The target was a tRNA-binding domain-containing protein: MRVGVVADAQEFPEARRPAYRLWIDFGPLGVKRSSAQITHRYRPADLIGRSVVAVVNFPPKRIGPFVSEVLVLGAWNDAGEVILLHPDAPVAPGSKIG

The starting binder was an antibody Fv: VH: QVQLQESGPGLVKPSETLSLTCTVSGFPVSFGSWHWVRQAPGKGLEWLGVIYYRGITRYNTPFTSRLTISVDTSKNQFSLKLSSVTAADTAVYYCARSRHGAFDHWGQGTLVTVSS VL: EIVLTQSPDFQSVTPKEKVTITCRASQSVTDDLHWYQQKPDQSPKLLIKHASELASGIPSRFSGSGSGTDFTLTINSLEAEDAATYYCQQSRSLPFTFGQGTKLEIK

The predicted pose of the binder on its target:
């Protein structure tokens, strides 16, 4: 698992469940794409520049015309909404999660 | 309609700091990824760096010790400072917005000449 | 760092002909490859994004193709206004990089 910084976010109408398309900067690992089901609490503008935690060692998954390369992690609140994980303090893009 | 415009001194002395500002209109600077790109006379385009909305920056390797990019949300601007300039830093400097990695809006560019 | 190499560096072309410009990446950029047109004393203008998607307001005579390491910009019927320098750019990895440019000139 690695820390990334959201470089861009976009609506993802082709997804079967509500989701965003994300472009995430992982430093030396490059910019990776992700589909994330985080539409309850977040809007695309809220995501840009946000640090996130992602699983980066899974095979890419095609979702319609989009290839999701990483899995962004969150926790469920009592309402069933995803709340994103992030480091407590700033760390460099690409930092390992231990 | 999103518009970007560079401003700043066109002449800078060697060893001094080059300072430019990009004024953004038609879109909040707080909701984007903002880049500086330069082009030496008669040469190709060179990416300098990016600032993400929340202040996180990434710089091209040759510039990591000399380049600072910052954002001022109250003026809807982002800025470039390049220290210790030489004649090799003479170029047209562009500010640009990226969307999904593509630069869809560019400023008109400003020529900065480094000369005694 | 990902190096982009364009071919040719320069091309002189007759109007209405088909023009092909190539861009080769030193490693895979998937489809994170974009094309720009730059006329003298102007800023670059986005033509093609993500290898093949035509940017807003760009004439349909422009098209792009490729993925991975080999990409092509095509101008299907060249017009006089297409005389310019063309650049490819990758966004797969920071630093973002540009090809060295291809200058098109009209005979």
């Amino acid at each position: 698992m690695r820390v990334g910084v959201v470089a861009d976010a976009q609506e993802f109408p082709e997804a079967r469940r509500p989701a965003y398309r994300l472009w995430i900067d992982f430093g030396p690992l490059g910019v990776k794409r992700s589909s994330a089901q985080i539409t309850h609490r977040y809007r695309p503008a809220d995501l840009i520049g946000r640090s996130v935690v992602a699983v980066v060692n899974f095979p890419p998954k095609r979702i319609g015309p989009f290839v999701s390369e990483v899995l962004v992690l969150g926790a469920w609140n009592d309402a069933g909404e995803v709340i994103l994980l992030h480091p407590d303090a700033p760390v460099a893009p690409g930092s390992k999660i231990g | 309609q999103v518009q970007l415009q560079e401003s700043g001194p066109g002449l800078v002395k060697p060893s001094e700091t080059l300072s430019l500002t990009c004024t953004v209109s038609g879109f909040p600077v707080s909701f984007g990824s903002w880049h500086w790109v330069r082009q030496a006379p008669g040469k190709g385009l060179e990416w300098l760096g990016v600032i993400y909305y929340r202040g996180i920056t990434r710089y091209n390797t040759p510039f990591t010790s000399r380049l600072t990019i910052s954002v001022d949300t109250s003026k809807n601007q982002f800025s470039l400072k390049l220290s210790s300039v030489t004649a090799a830093d003479t170029a047209v400097y562009y500010c640009a917005r990226s969307r999904h990695g593509a630069f869809d809006h560019w400023g008109q560019g400003t020529l900065v000449t480094v000369s005694s | 760092e990902i190096v982009l190499t364009q071919s040719p560096d320069f091309q002189s072309v007759t109007p209405k002909e088909k023009v092909t410009i190539t861009c080769r990446a030193s490693q895979s950029v998937t489809d994170d490859l974009h094309w720009y047109q730059q006329k003298p004393d102007q800023s670059p203008k986005l033509l093609i994004k993500h290898a093949s998607e035509l940017a807003s307001g760009i004439p349909s005579r422009f098209s792009g193709s490729g993925s991975g390491t080999d990409f092509t910009l095509t101008i299907n019927s060249l017009e006089a206004e297409d005389a310019a320098t063309y650049y490819c750019q990758q966004s797969r990895s920071l630093p973002f990089t540009f090809g060295q440019g291809t200058k098109l000139e009209i005979k």

The site lay mainly on target strands, with an adjoining helix and loops. Heavy Tyr52 and Ile56 packed against target Val5, heavy Ser33 hydrogen-bonded to the backbone of target Ala7, and heavy Tyr52 and Arg58 both engaged target Asp25. Heavy Phe31 and Arg54 met the target segment from Ala45 to Gly49, while heavy His100 lay against target Asp8, Gln10 and Trp23. Light Asp31 and Asp32 formed salt bridges with target Arg33, as did light Arg92 with target Glu69.

Residues were numbered sequentially along each chain, not by an antibody scheme. Each mutant was made from, and compared with, the best variant so far, called the working design. All structures, and every gain, loss or lack of change in binding, were computed rather than measured.

With light R92A, affinity for the target was predicted to decrease. In CDR-L3, the arginine had made a backbone hydrogen bond with target Val31 and a salt bridge with target Glu69, despite lying near target Lys32. The mutant could not be placed reliably on the target. Because alanine retains the backbone groups, loss of the salt bridge was the likelier cause.

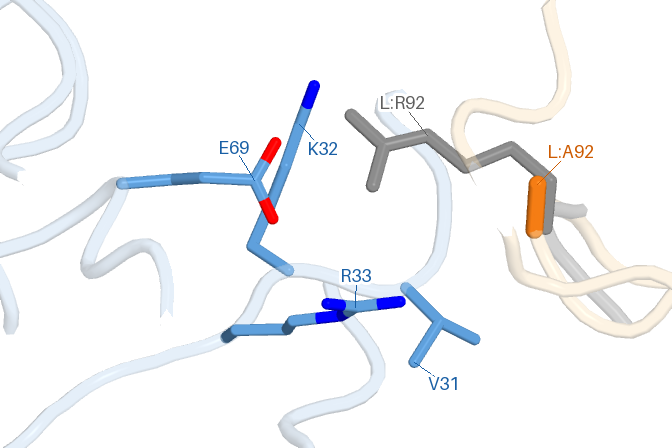
Light R92A is shown with the old side chain in gray, the new one in orange, and target Val31, Lys32, Arg33 and Glu69 in blue. Here and below, any dashes link polar atoms that lie close in one sampled model; the description keeps to bonds found in a majority of the models.

Heavy R99E yielded a mutant expected to grip the target less firmly than the working design. This CDR-H3 arginine had only grazed target Asp8, and no dependable binding geometry emerged with glutamate. Placing a negative charge near that aspartate may have turned a mild attraction into repulsion.

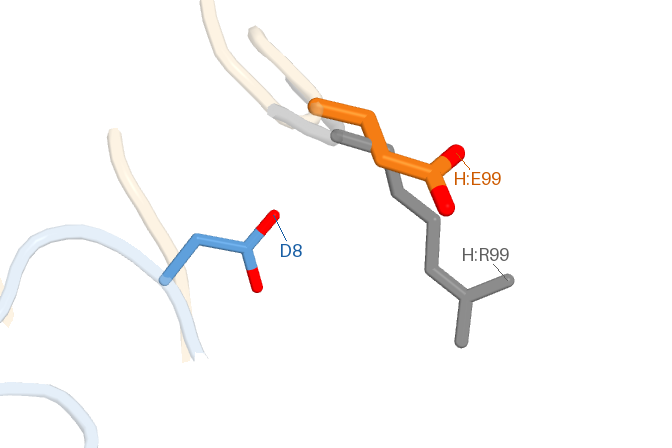
Heavy R99E is shown beside target Asp8.

The heavy Y53L mutant was modelled as binding less tightly than the working design. The tyrosine, in CDR-H2, had made only marginal contact with target Ile48, and the mutant's position on the target was uncertain. So slight a contact did not explain the loss.

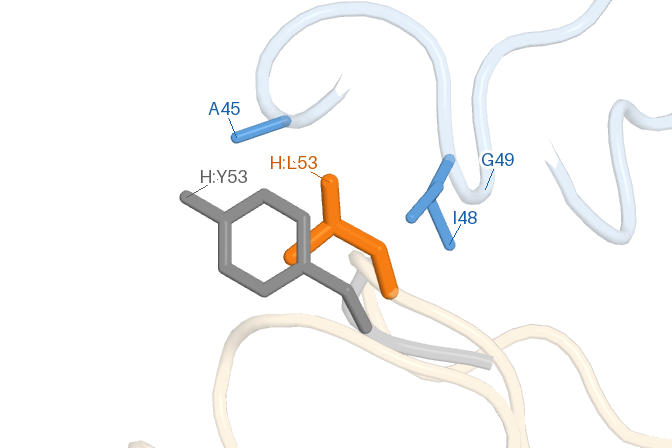
Heavy Y53L is shown with target Ala45, Ile48 and Gly49.

When heavy G32A was evaluated, computed binding was stronger, and the mutant became the working design. Alanine, like glycine, only brushed target Ile48 from CDR-H1. Elsewhere, heavy Tyr52 gained packing against target Asp25, and heavy His100 gained a hydrogen bond to target Gln10. Alanine restricts the backbone more than glycine does, so it may have helped indirectly by settling the loops.

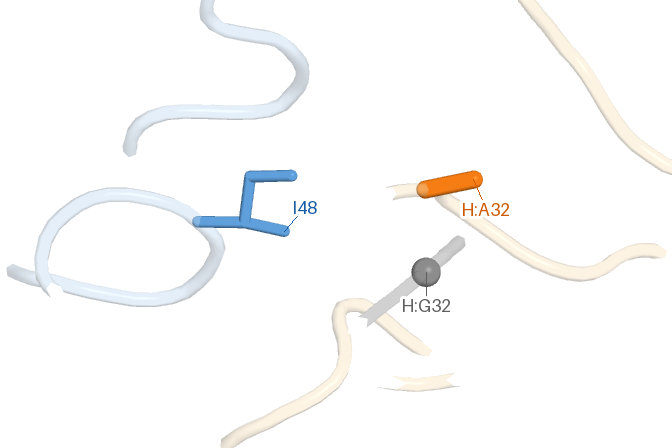
Heavy G32A is shown next to target Ile48.

Predicted affinity after heavy Y52R fell sharply relative to the working design. The CDR-H2 tyrosine had packed against target Val5, Ala7 and Asp25 and hydrogen-bonded to the aspartate; the arginine mutant gave no trustworthy complex. Although arginine can pair with aspartate, its flexible, charged side chain was probably a poor substitute for a ring on this partly nonpolar surface.

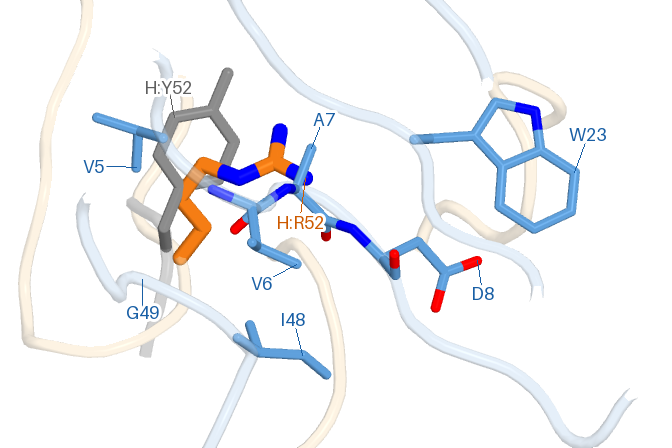
Heavy Y52R is laid onto the earlier design's pose, among target residues including Val5, Ala7, Trp23 and Ile48.

Following light S93T, modelled binding was essentially unaltered, and serine was kept. Either small hydroxyl residue in CDR-L3 made only glancing contact with target Gly30. Heavy His100 lost a hydrogen bond to target Asp8 at no evident cost.

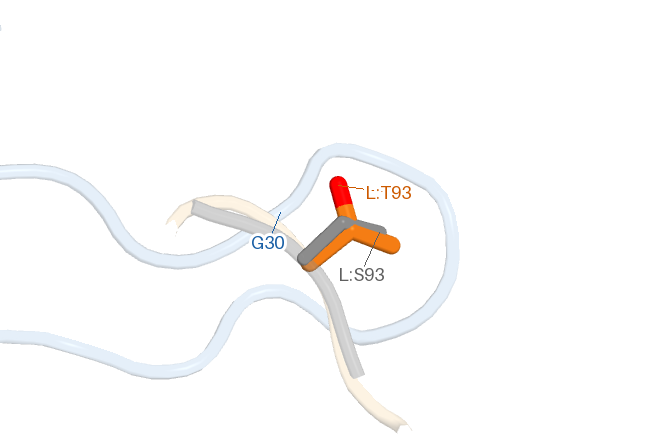
Light S93T is shown beside target Gly30.

With heavy R54S, affinity was expected to drop steeply. In the working design, this CDR-H2 arginine rested against target Ile48 and Gly49, close to the like charge of target Arg50. The mutant's contacts could not be assigned with confidence, but serine was probably too short to preserve that packing.

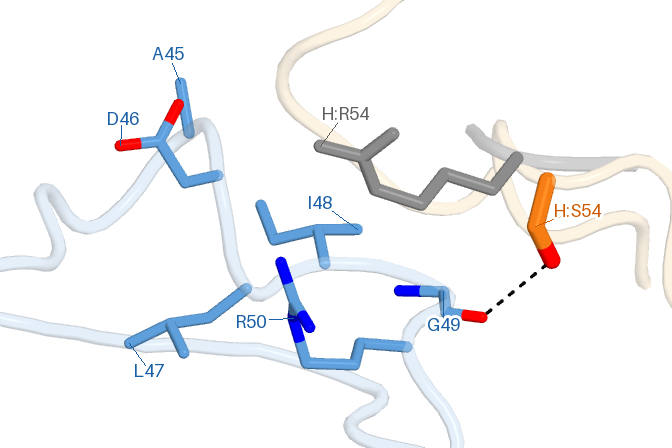
Heavy R54S is shown along the target segment from Ala45 to Arg50.

Heavy A32M/light D31E yielded a mutant predicted to hold the target far less firmly, and its binding mode was unresolved. Heavy Ala32 had scarcely reached target Ile48, whereas light Asp31, in CDR-L1, had formed a salt bridge with target Arg33. Methionine may have crowded its loop, or the longer glutamate may have misaligned the charge pair; the two effects were not separated.

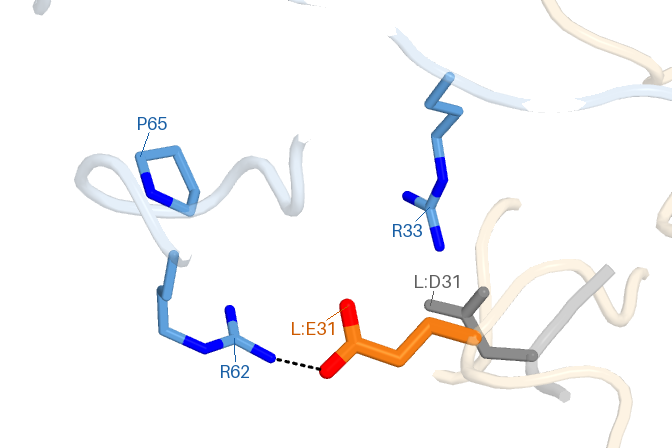
Light D31E is shown with target Arg33, Arg62 and Pro65.

The heavy S33R mutant was computed to bind much less tightly than the working design. The CDR-H1 serine had hydrogen-bonded to the backbone of target Ala7, and no reliable arrangement was found with arginine. Such a close approach to the target strand probably left little room for a long side chain.

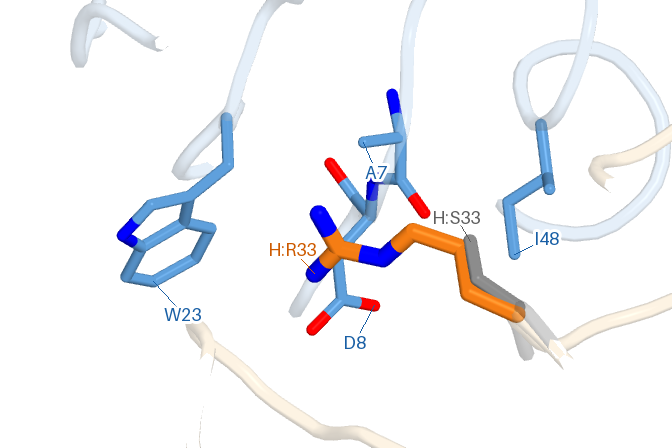
Heavy S33R is superimposed on the earlier design's pose, with target Ala7, Asp8, Trp23 and Ile48.

Evaluation of heavy R54D gave far weaker predicted binding and no well-defined complex. Aspartate might have seemed a better partner for target Arg50, yet it fared poorly, as serine had. Together, these mutants suggested that the arginine's reach across target Ile48 and Gly49 mattered more than relief of the nearby charge repulsion.

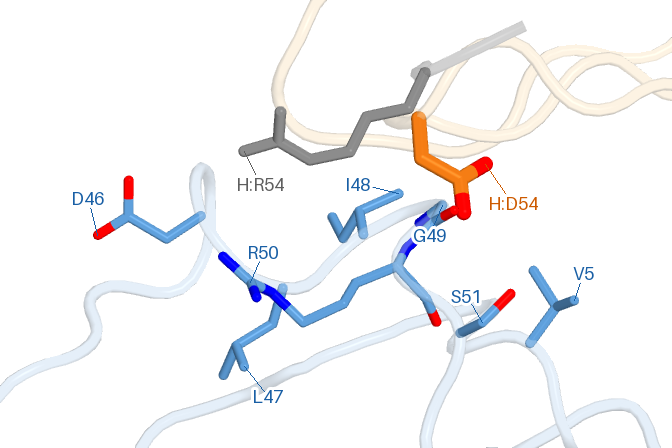
Heavy R54D is laid onto the earlier design's pose, near target Val5 and the stretch from Asp46 to Ser51.

Computed affinity after heavy H100G rose greatly, and the mutation was carried forward. The CDR-H3 histidine had packed against target Asp8, Gln10 and Trp23 and hydrogen-bonded to Asp8 and Gln10. Glycine kept only the backbone hydrogen bond to target Asp8, while heavy Arg99 gained packing against target Gln10. The histidine's contacts may have cost more in strain or desolvation than they returned, with glycine letting the loop sit more comfortably.

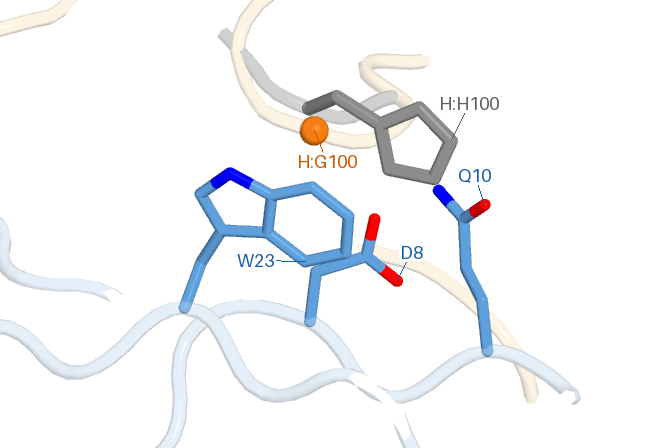
Heavy H100G is shown with target Asp8, Gln10 and Trp23.

Following heavy Y53G, predicted binding was about the same, and tyrosine was retained. The ring by then packed against target Ile48, which glycine hardly reached, so this packing appeared dispensable. The contacts did not reveal why leucine had been harmful in an earlier background when glycine was tolerated here.

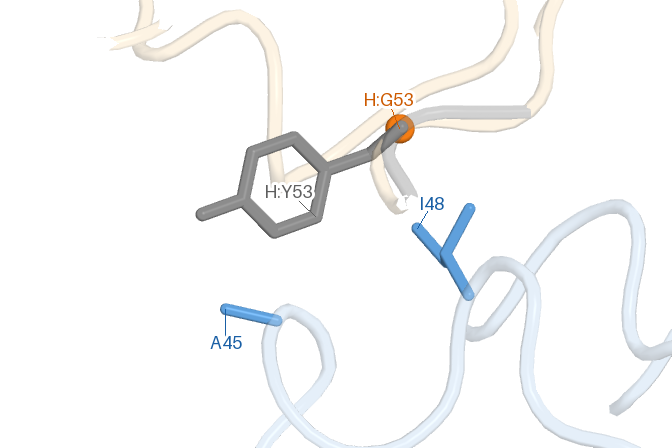
Heavy Y53G is shown beside target Ala45 and Ile48.

With heavy I56V/light S93Y, affinity was predicted to increase, and both mutations entered the working design. In CDR-H2, valine kept the isoleucine's contact with target Val5 but gave up that with target Gly49. Light Tyr93 lay against target Leu29 and Gly30, where serine had only skimmed the glycine. The added aromatic packing was a plausible source of the gain, although neither mutation was tested alone.

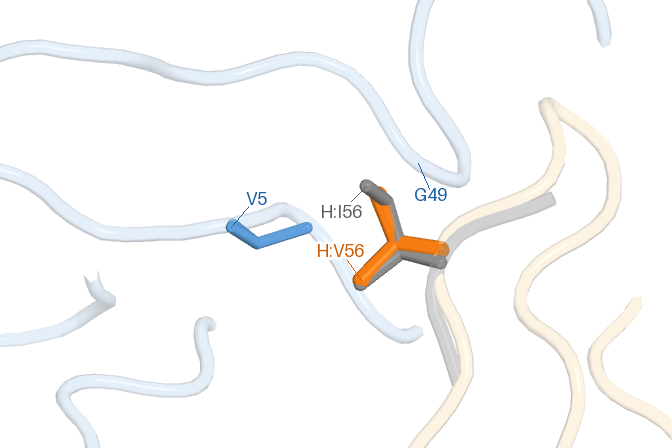
Heavy I56V is shown with target Val5 and Gly49.

Heavy R99F/light R92W produced a mutant expected to grip far less firmly than the working design. Heavy Arg99 had packed against target Gln10, and light Arg92 had supplied hydrogen bonds to the backbone of target Val31 and the salt bridge to target Glu69. No credible placement was obtained for the mutant. Losing that bridge was consistent with the light R92A result, but either bulky ring could also have contributed.

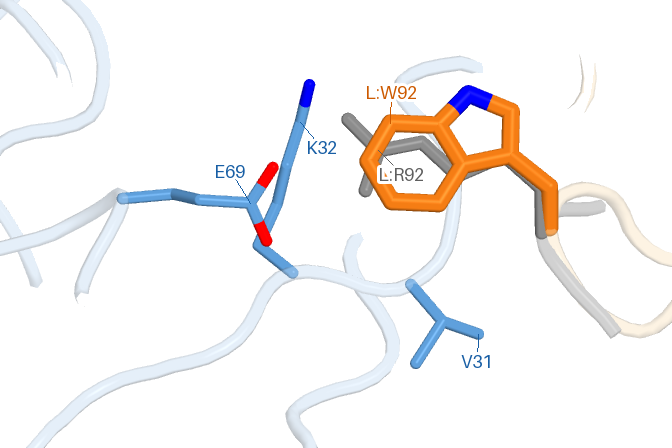
Light R92W is shown with target Val31, Lys32 and Glu69.

The heavy G100M mutant was modelled as binding less tightly than the working design. Methionine preserved the backbone hydrogen bond to target Asp8 and added packing against target Asp8, Gln10, Trp23 and Phe66. Like histidine, it touched more of the target than glycine yet ranked below it, suggesting that small size or backbone freedom mattered most here.

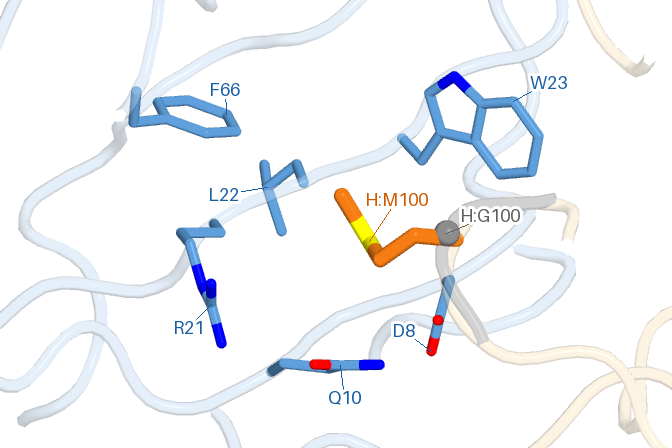
Heavy G100M is shown among target residues including Asp8, Gln10, Trp23 and Phe66.

When heavy Y53G/V56I was evaluated, computed binding roughly matched that of the working design, which stayed unchanged. Glycine gave up the tyrosine's packing against target Ala45 and Ile48, and isoleucine contacted target Gly49 instead of Val5. Since heavy Y53G had been neutral alone, valine and isoleucine seemed interchangeable, pointing indirectly to light Tyr93 as the source of the earlier paired gain.

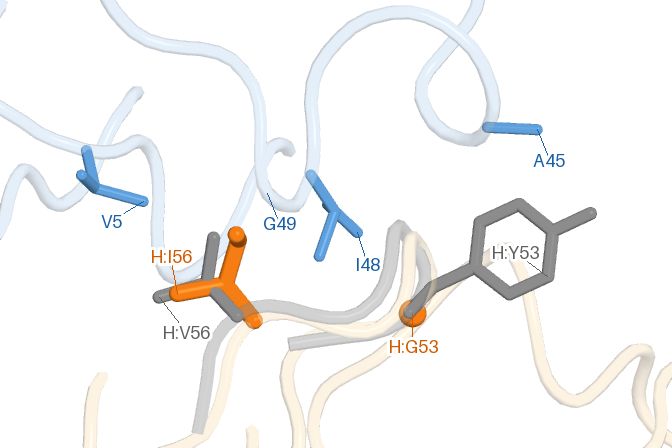
Heavy Y53G/V56I is shown with target Val5, Ala45, Ile48 and Gly49.

Predicted affinity after heavy F31G was approximately maintained, and the mutation was not adopted. The CDR-H1 phenylalanine had rested on Pro44 and Ala45 in the target helix, whereas glycine made only faint contact with target Asp8 and Ile48. Covering this helix apparently added little.

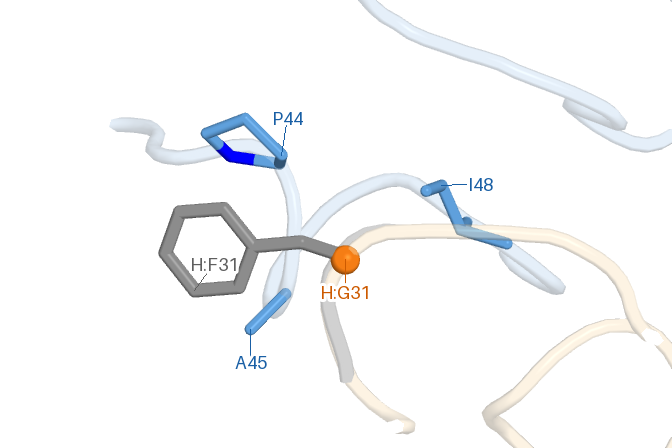
Heavy F31G is shown beside target Pro44, Ala45 and Ile48.

Following heavy R58V/R99H, modelled binding was reduced. Valine in CDR-H2 lost the salt bridge to target Asp25 and hardly reached that residue. Histidine kept the packing against target Gln10 and added a hydrogen bond to it, while heavy Arg54 gained one to the backbone of target Ala45. The lost bridge probably outweighed these additions, although the mutations were not examined separately.

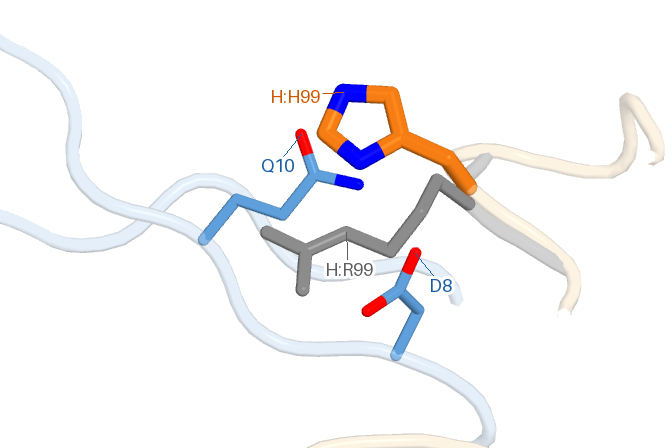
Heavy R99H is shown with target Asp8 and Gln10.

The best design of the series carried heavy G32A/I56V/H100G and light S93Y. It was predicted to bind far better than the starting Fv, and its interface was modelled with confidence.

Its sequence was: VH: QVQLQESGPGLVKPSETLSLTCTVSGFPVSFASWHWVRQAPGKGLEWLGVIYYRGVTRYNTPFTSRLTISVDTSKNQFSLKLSSVTAADTAVYYCARSRGGAFDHWGQGTLVTVSS VL: EIVLTQSPDFQSVTPKEKVTITCRASQSVTDDLHWYQQKPDQSPKLLIKHASELASGIPSRFSGSGSGTDFTLTINSLEAEDAATYYCQQSRYLPFTFGQGTKLEIK

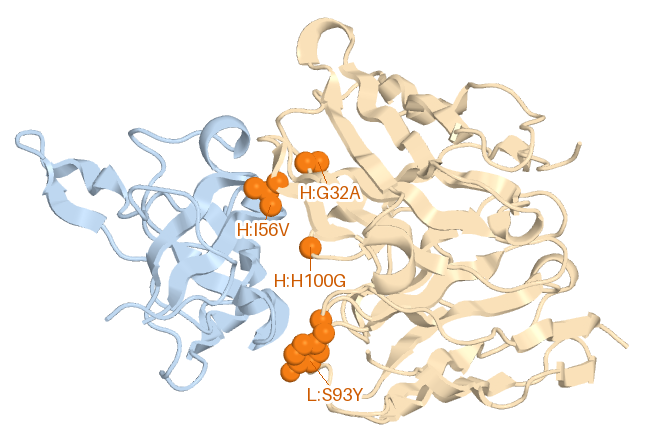
The whole final complex is shown with the target in pale blue, the binder in pale orange and the side chains that differ from the start as orange spheres.

Overall, the predictions favored an interface built on heavy Tyr52, whose ring covered target Val5 and Ala7 while it hydrogen-bonded to target Asp25. Around it, they favored a small hydrogen-bonding residue at heavy 33 and a long arginine at heavy 54, across target Ile48 and Gly49. Charge pairing also appeared important, most directly for light Arg92 with target Glu69. Support for heavy Arg58 with target Asp25, and for light Asp31 with target Arg33, came only from double mutants, and light Asp32 was never varied.

The preferred size depended on position: glycine at heavy 100, where the backbone bonded to target Asp8; alanine over glycine at heavy 32; valine or isoleucine at heavy 56; and probably tyrosine at light 93, against target Leu29 and Gly30. The rings at heavy 31 and 53 could each give way to glycine. The predictions argued against arginine at heavy 33 or 52, short side chains at heavy 54, leucine at heavy 53, glutamate at heavy 99, removal of light Arg92, and bulk at heavy 100, even where that bulk added contacts.